# Fitting a nanobody to a bacterial P-II protein

The starting design is a 126-residue nanobody that sits against a helix-and-loop surface of its target, a bacterial nitrogen regulatory protein of the P-II family. All structures and binding effects here are computed, not measured.

Target: MTLPKHPRTLLVIIAEAALEKSLARDVRRLGAHGYTVYDVRGAGHSGIREGSWEADRSIEMKVICEAEVADRIAAHVLAEYGANFGLSLFFAAVDVLRPGKY

Starting design: QVQLVESGGGLVQAGGSLRLSCAASGNLYNINIYGWYRQTPGSQRELVATIKISRSTGAGNTNYVDSVKGRFTISGDNAKNTVYLQMSSLKPEDTAVYYCNLKDFDKDDGGIYDYWGQGTQVTVSS

Computed backbone of the complex, before any changes:
Amino acid sequence: MTLPKHPRTLLVIIAEAALEKSLARDVRRLGAHGYTVYDVRGAGHSGIREGSWEADRSIEMKVICEAEVADRIAAHVLAEYGANFGLSLFFAAVDVLRPGKY
Amino acid sequence: QVQLVESGGGLVQAGGSLRLSCAASGNLYNINIYGWYRQTPGSQRELVATIKISRSTGAGNTNYVDSVKGRFTISGDNAKNTVYLQMSSLKPEDTAVYYCNLKDFDKDDGGIYDYWGQGTQVTVSS
């Protein structure tokens, strides 16, 4: 028996913790059905282009949604916060079993 | 209610300097992104520079559009809720109305409140 799999996009946002509530509002407003968030710790990035992260706290937010929704969210997040906040985004292809939830 | 008041504009010869100020009145949340924008008639507002100010960590990241790098400096005075744009080596193409923008972040409820000043004219003659 083969499980019925449906493709979706996983968008991962790693950001300064100060953005948590703003990001939560953004992802919901832009079409995500939900998100998961947790506190993370990481080594400081030494890359010139990434800037400095505040030593305080970081979060990772995960959003599973349609690819078009993930693109809208990522574009908005980069445009609103990318110049002035520590921020990293990446995408992964995933399969879900209950497509109406994503 | 927050209000922004720009000052420091005027007429200056090419090669000269001006310092713009933007004073914010009212109660601000903990994280403030100030930006200077400029606009000529018939064009969209163009970002010039931004500065992030946090009450917990002080003044932080600044950013500039390429055309002003090395000539303009944005800075802030957190105690006075005021930011400055020091403009040096001014060129006629810097002539525009300069607007102050503030994005005030409420980290507790996720609100982002956007404010604009009325603008100050900068005119650079050759």

Residues are numbered sequentially along each chain, not by an antibody scheme. All three binding loops meet the target's Phe85. CDR1 also rests against the target's Asn84, CDR2 reaches its acidic Glu16 and Glu54, and CDR3 lies along the helices bearing its Ala18, Ser22, Arg25 and Tyr81. Each variant is built on and compared with the baseline, the best design so far.

## CDR2 and the target's acidic patch

The binder's Lys52 forms salt bridges with the target's Glu16 and Glu54, hydrogen-bonds to its Asn84 backbone and touches its Phe85. The binder's Ile112 rests against the target's Tyr81. Would Lys52→Ile/Ile112→Met help or hurt the predicted interaction?

Result: Hurt, badly. No reliable binding position emerges. Isoleucine cannot make lysine's polar bonds, a plausible cause, though the methionine may contribute.

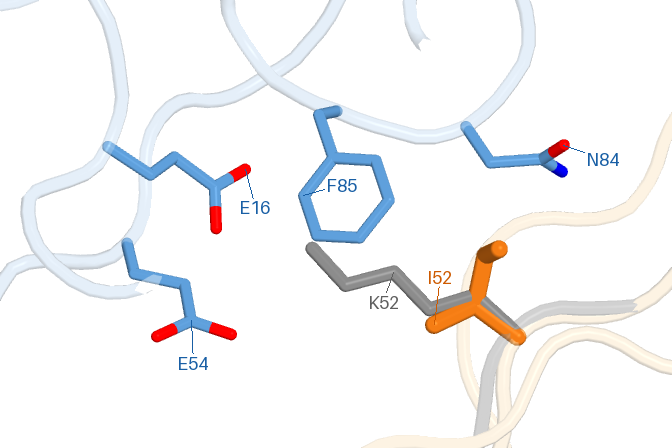
Lys52→Ile laid onto the earlier design's pose by the target's Glu16, Glu54, Asn84 and Phe85, with the old side chain gray, the new one orange and the target blue. In every panel, a dashed line is a polar contact in that particular model; a bond that most other predictions lack is treated as absent in the text.

With Lys52→Tyr alone replacing that same salt-bridging residue, is the binder predicted to become less sticky?

Result: Yes, less sticky. Its placement is again uncertain. Tyrosine can donate a hydrogen bond, but probably lacks the charge and slim shape this spot suits. The starting design remains the baseline.

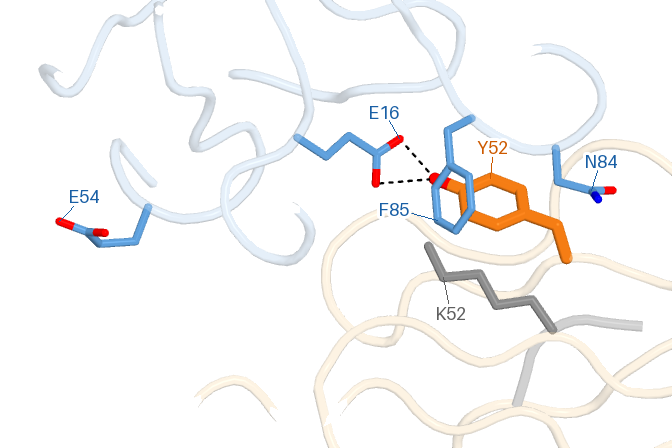
Lys52→Tyr with the target's Glu16, Glu54, Asn84 and Phe85.

## The loops around the target's Phe85

The binder's Ser54 has no steady partner, while its Phe105 touches the target's Leu19, Tyr81 and Phe85. Can you order Ser54→Tyr/Phe105→Leu without expecting to lose binding?

Result: Yes, binding should improve, and this becomes the baseline. Tyr54 hydrogen-bonds to the target's Glu16 and leans on its Ala55, while Leu105 meets its Ala18 and Phe85. The binder's Thr57 gains contact with the target's Trp53, although the binder's Thr50 and Asn63 lose their hydrogen bonds. Tyrosine's reach may help, but neither swap is tested alone.

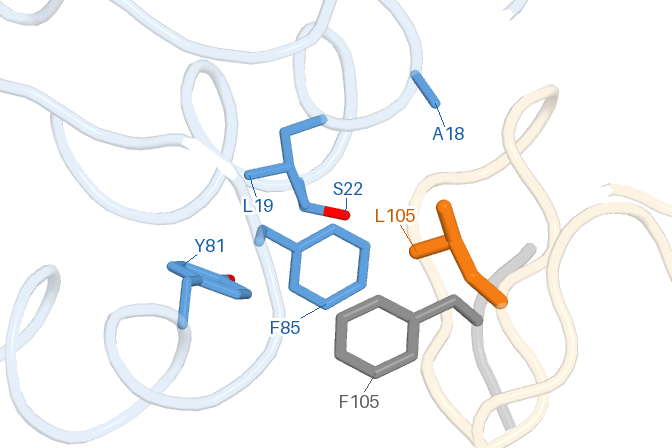
Phe105→Leu with the target's Ala18, Leu19, Ser22, Tyr81 and Phe85.

Would shrinking both newly placed residues, with Tyr54→Thr/Leu105→Val, help or hurt predicted binding?

Result: Hurt. Thr54 still touches the target's Ala55 but loses Glu16, and Val105 keeps Phe85 but loses Ala18. The binder's Ile112 gains contact with the target's Phe85, yet the shorter side chains seem to leave too much unreached.

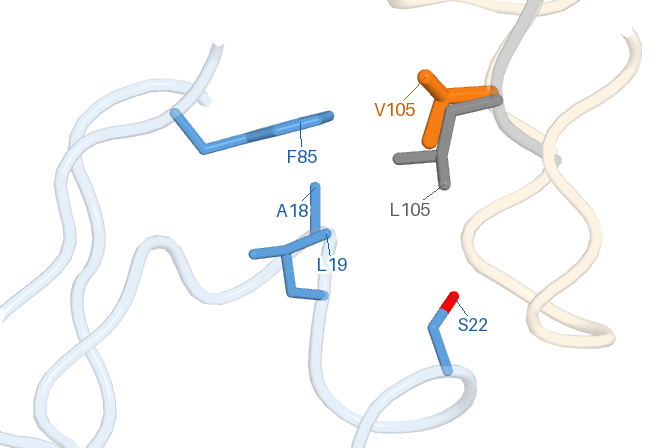
Leu105→Val with the target's Ala18, Leu19, Ser22 and Phe85.

The binder's Ile33 nestles against the target's Asn84 and Phe85, and its Asp109 makes a backbone hydrogen bond to the target's Arg25. With Ile33→His/Asp109→Trp, does the modelled binder become less sticky?

Result: Yes, much less, with no dependable pose. A polar ring may fit poorly beside the target's Phe85, or tryptophan may disturb CDR3.

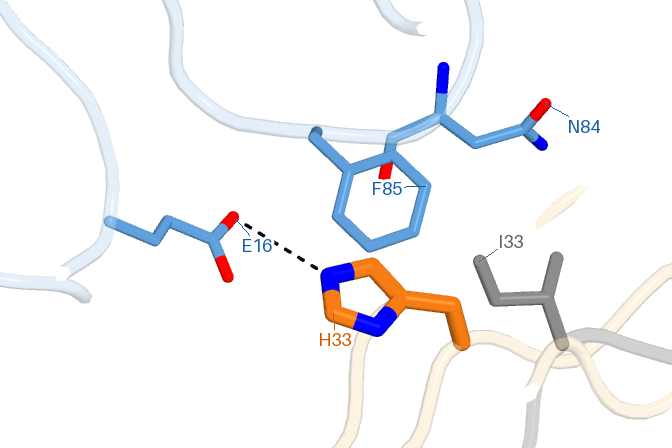
Ile33→His with the target's Glu16, Asn84 and Phe85.

The binder's Gly110 hydrogen-bonds through its backbone to the target's Ser22, and its Gly111 grazes the target's Ser22 and Arg25. Can you order Gly110→Leu/Gly111→Asn and expect binding to hold?

Result: No, predicted binding drops sharply, and the placement becomes uncertain. Glycine allows tight turns and close backbone approach, which added side chains could prevent.

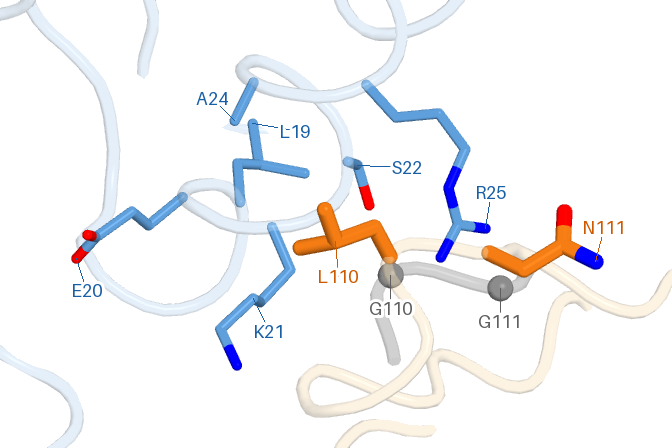
Gly110→Leu/Gly111→Asn laid onto the earlier design's pose beside the target's Leu19, Lys21, Ser22 and Arg25.

The baseline's Tyr54 reaches the target's Glu16 and Ala55, and its Leu105 touches the target's Ala18 and Phe85. Would Tyr54→Leu/Leu105→Phe help or hurt the computed interaction?

Result: Hurt. Leu54 only brushes the target's Ala55, Phe105 trades Ala18 for Leu19 while keeping Phe85, and the binder's Thr57 leaves the target's Trp53. Both replacements for Tyr54 lose the bond to Glu16, suggesting that it matters, although position 105 changes each time too.

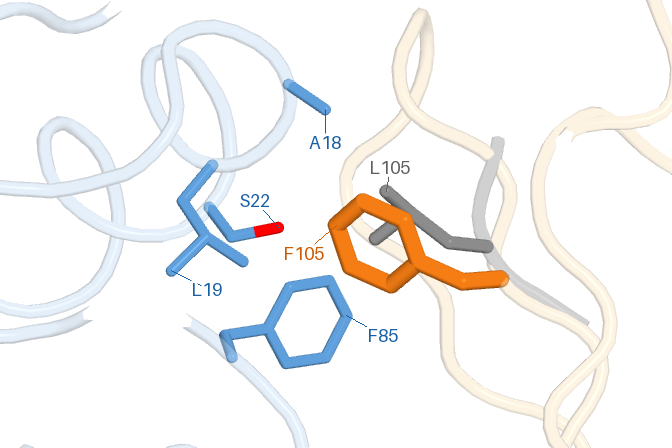
Leu105→Phe with the target's Ala18, Leu19, Ser22 and Phe85.

## The edges of the interface

The binder's Thr57 rests on the target's Trp53, and its Lys107 on the target's Ala18. Is Thr57→Ser/Lys107→Pro predicted to make it less sticky?

Result: Yes, less sticky. Ser57 keeps its partner and the binder's Ile112 picks up the target's Phe85, but Pro107 leaves Ala18 and merely skims the target's Lys21. Proline's short, rigid ring may be a poor substitute for lysine's long chain.

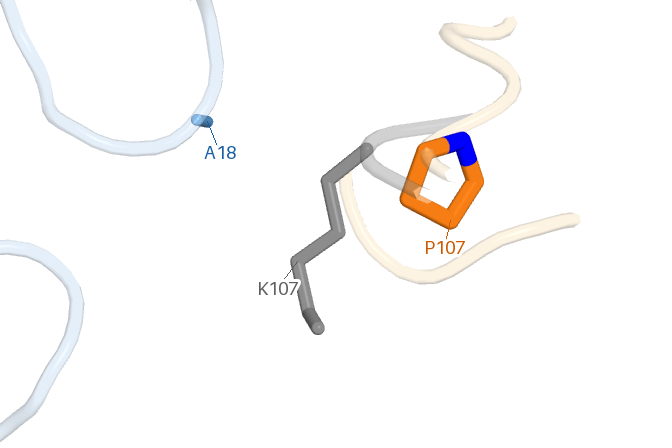
Lys107→Pro with the target's Ala18.

The binder's Ile31 touches the target's Phe85, while its Asp108 just grazes the target's Lys21. Can you order Ile31→Leu/Asp108→Trp without expecting weaker binding?

Result: No, predicted binding drops, and the pose is unreliable. Altered branching at 31 or added bulk at 108 could be responsible, but the contacts cannot tell us which.

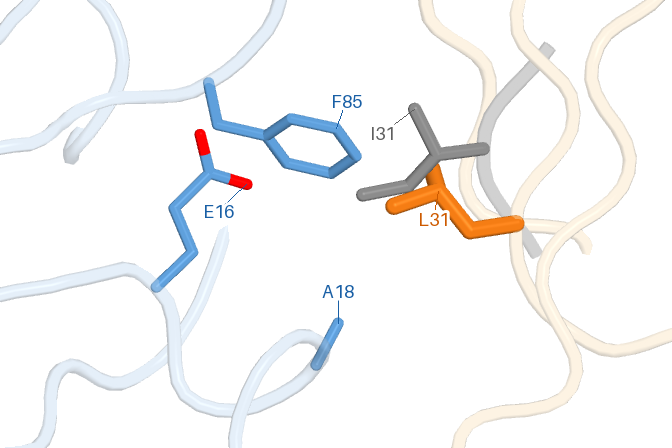
Ile31→Leu with the target's Glu16, Ala18 and Phe85.

The baseline still has Thr57 against the target's Trp53 and the backbone of Asp109 bonded to the target's Arg25. Would Thr57→Ser/Asp109→Lys help or hurt predicted binding?

Result: Help, and both swaps carry forward. Ser57 hardly reaches the target's Trp53, while Lys109 keeps the backbone bond. The binder's Leu105 gains the target's Leu19, its Ile112 gains the target's Phe85, and Gly111 takes over from Gly110 in bonding to the target's Ser22. Charge pairing does not explain lysine beside arginine, so CDR3 may simply settle more snugly.

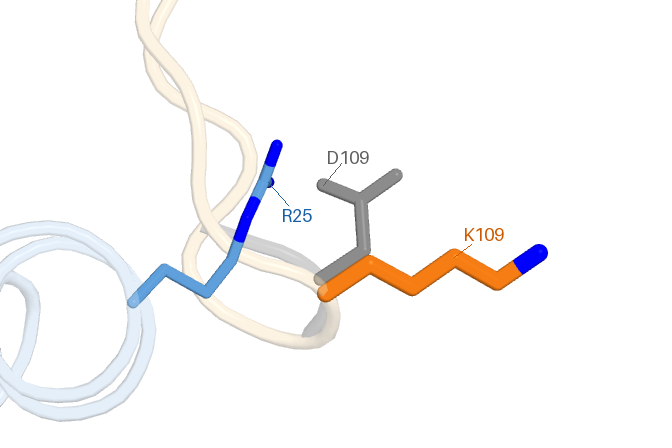
Asp109→Lys with the target's Arg25.

## CDR3 and the central contacts

The binder's Lys109 now holds the target's Arg25 through its backbone, and its Ile112 touches the target's Tyr81 and Phe85. With Lys109→Tyr/Ile112→Pro, does the modelled binder become less sticky?

Result: Yes, far less, with no trustworthy pose. Proline restricts the backbone and removes an amide hydrogen, which could distort CDR3, though the ring at 109 may also interfere.

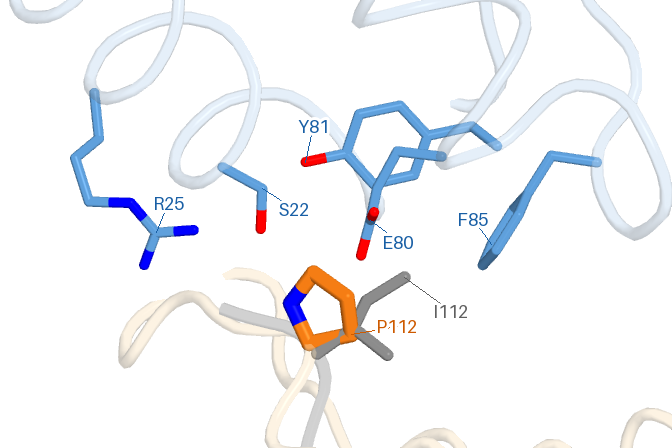
Ile112→Pro with the target's Ser22, Arg25, Glu80, Tyr81 and Phe85.

The binder's Ile33 still sits against the target's Asn84 and Phe85. Can you order Ile33→Phe alone and expect to keep binding?

Result: No, predicted binding falls steeply, and no clear pose remains. Phenylalanine is hydrophobic like isoleucine, so shape is the likely problem. Together with the histidine variant, this suggests too little room for a ring.

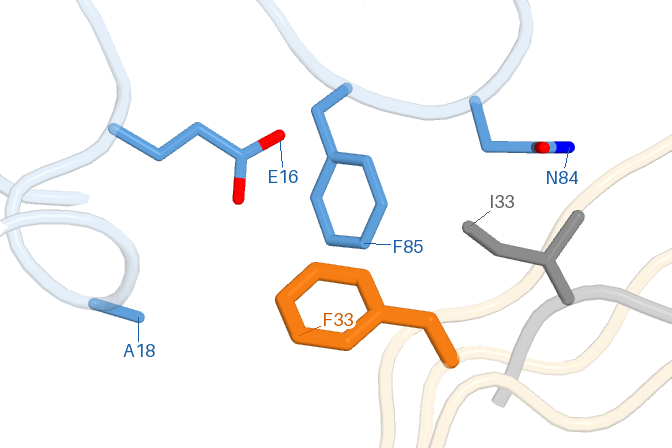
Ile33→Phe with the target's Glu16, Ala18, Asn84 and Phe85.

In this baseline, the binder's Lys52 pairs with the target's Glu16, bonds to its Asn84 backbone and touches its Asn84 and Phe85. The backbone of the binder's Gly110 now bonds to the target's Arg25. Would Lys52→Arg/Gly110→Ile help or hurt the predicted interaction?

Result: Hurt, severely, leaving the placement uncertain. Arginine keeps the charge, but its broad tip may not fit where lysine's does. Losing the glycine could equally account for the drop.

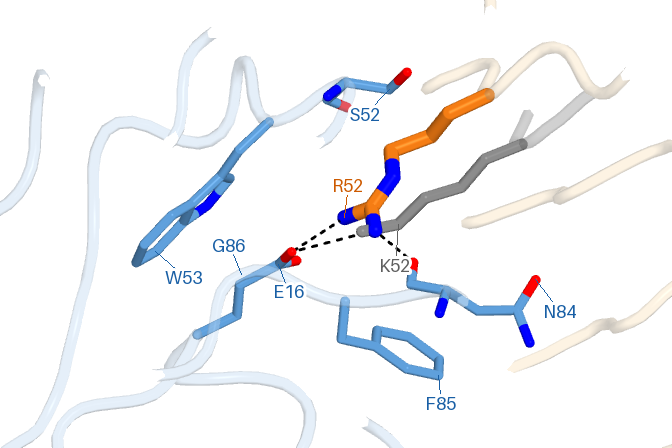
Lys52→Arg with the target's Glu16, Trp53, Asn84 and Phe85.

The binder's Ile112 lies against the target's Tyr81 and Phe85. Is Ile112→Tyr predicted to make the binder less sticky?

Result: No, it becomes stickier and is the new baseline. Tyr112 keeps both aromatic partners, reaches the target's Glu80 and hydrogen-bonds to its Asn84. This swap stands alone, so the gain belongs to it, probably because a broad ring with a polar tip suits this mixed surface.

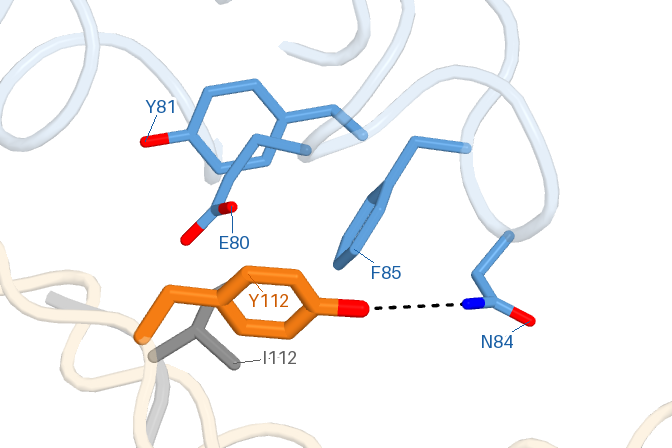
Ile112→Tyr with the target's Glu80, Tyr81, Asn84 and Phe85.

## The target's Trp53 loop and Ser22 helix

The binder's Ile31 touches the target's Phe85, while its Ser57 has no steady contact. Can you order Ile31→Val/Ser57→Glu without expecting to lose binding?

Result: Yes, binding should improve, and both swaps join the baseline. Val31 retains its partner. Glu57 lies against the target's Trp53 and Glu54 and hydrogen-bonds to the backbone of its Glu54 and Ala55, while the binder's Tyr54 gains the target's Ala18. Glutamate's reach is a plausible source of the gain, though valine may share the credit.

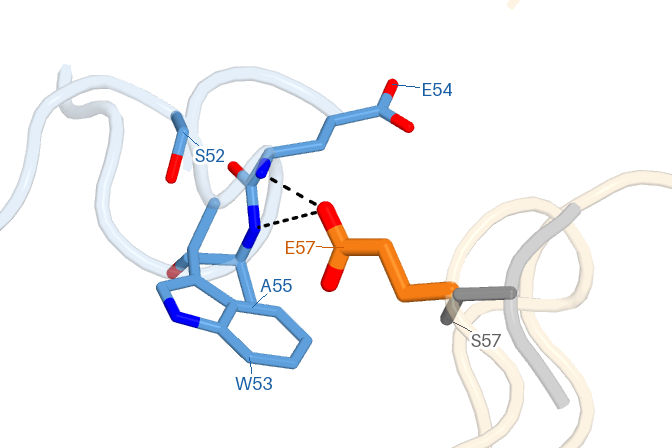
Ser57→Glu with the target's Ser52, Trp53, Glu54 and Ala55.

The binder's Gly111 makes a backbone hydrogen bond to the target's Ser22. Would Gly111→Phe help or hurt predicted binding?

Result: Hurt, greatly, and the swap is dropped. The pose shifts, with Phe111 touching the target's Lys21 and bonding backbone to backbone with its Ala18. The binder's Tyr37 finds the target's Asn84, and its Tyr54 finds the target's Asp56. However, the binder's Val31 loses the target's Phe85, and its Ile33 and Lys52 lose their hold on the target's Asn84. The ring apparently pushes the binder off its central contacts.

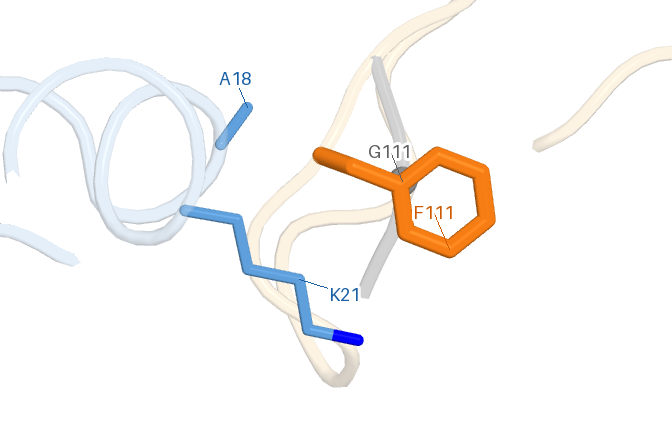
Gly111→Phe with the target's Ala18 and Lys21, the old binder laid onto the new pose.

## What this target wants

The best design overall combines Ile31→Val/Ser54→Tyr/Thr57→Glu/Phe105→Leu/Asp109→Lys/Ile112→Tyr. It has a confidently modelled interface and is predicted to bind far better than the start.

Final design: QVQLVESGGGLVQAGGSLRLSCAASGNLYNVNIYGWYRQTPGSQRELVATIKIYRSEGAGNTNYVDSVKGRFTISGDNAKNTVYLQMSSLKPEDTAVYYCNLKDLDKDKGGYYDYWGQGTQVTVSS

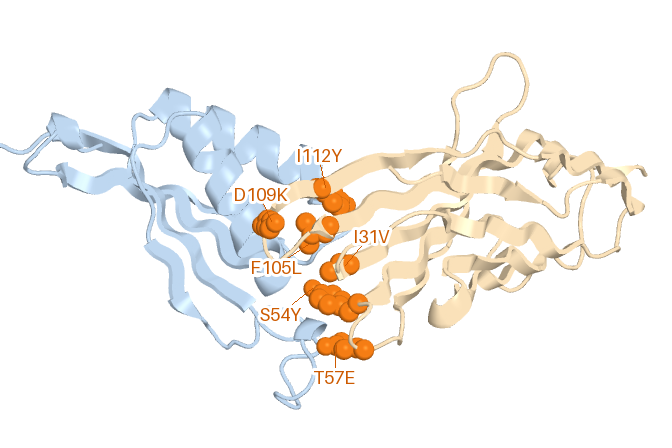
The whole final complex, target pale blue and binder pale orange, with side chains that differ from the start as orange spheres.

The predictions favor compact aliphatic residues around the target's Phe85: the binder's Val31, Ile33 and Leu105. They favor keeping the binder's Lys52 for the target's Glu16 and Asn84 backbone, and its Lys107 against the target's Ala18. Longer side chains with polar tips suit binder positions 54, 57 and 112, where tyrosine reaches the target's Glu16, glutamate meets the backbone beside its Trp53, and tyrosine spans its Tyr81, Asn84 and Phe85. Glycines at binder positions 110 and 111 appear to let the backbone bond to the target's Arg25 and Ser22.

The predictions disfavor replacing Lys52, putting a ring at 33 or adding bulk to the glycine pair. Prolines at 107 and 112 and aromatic residues at 108 and 109 also warrant caution, though each appears only alongside another swap.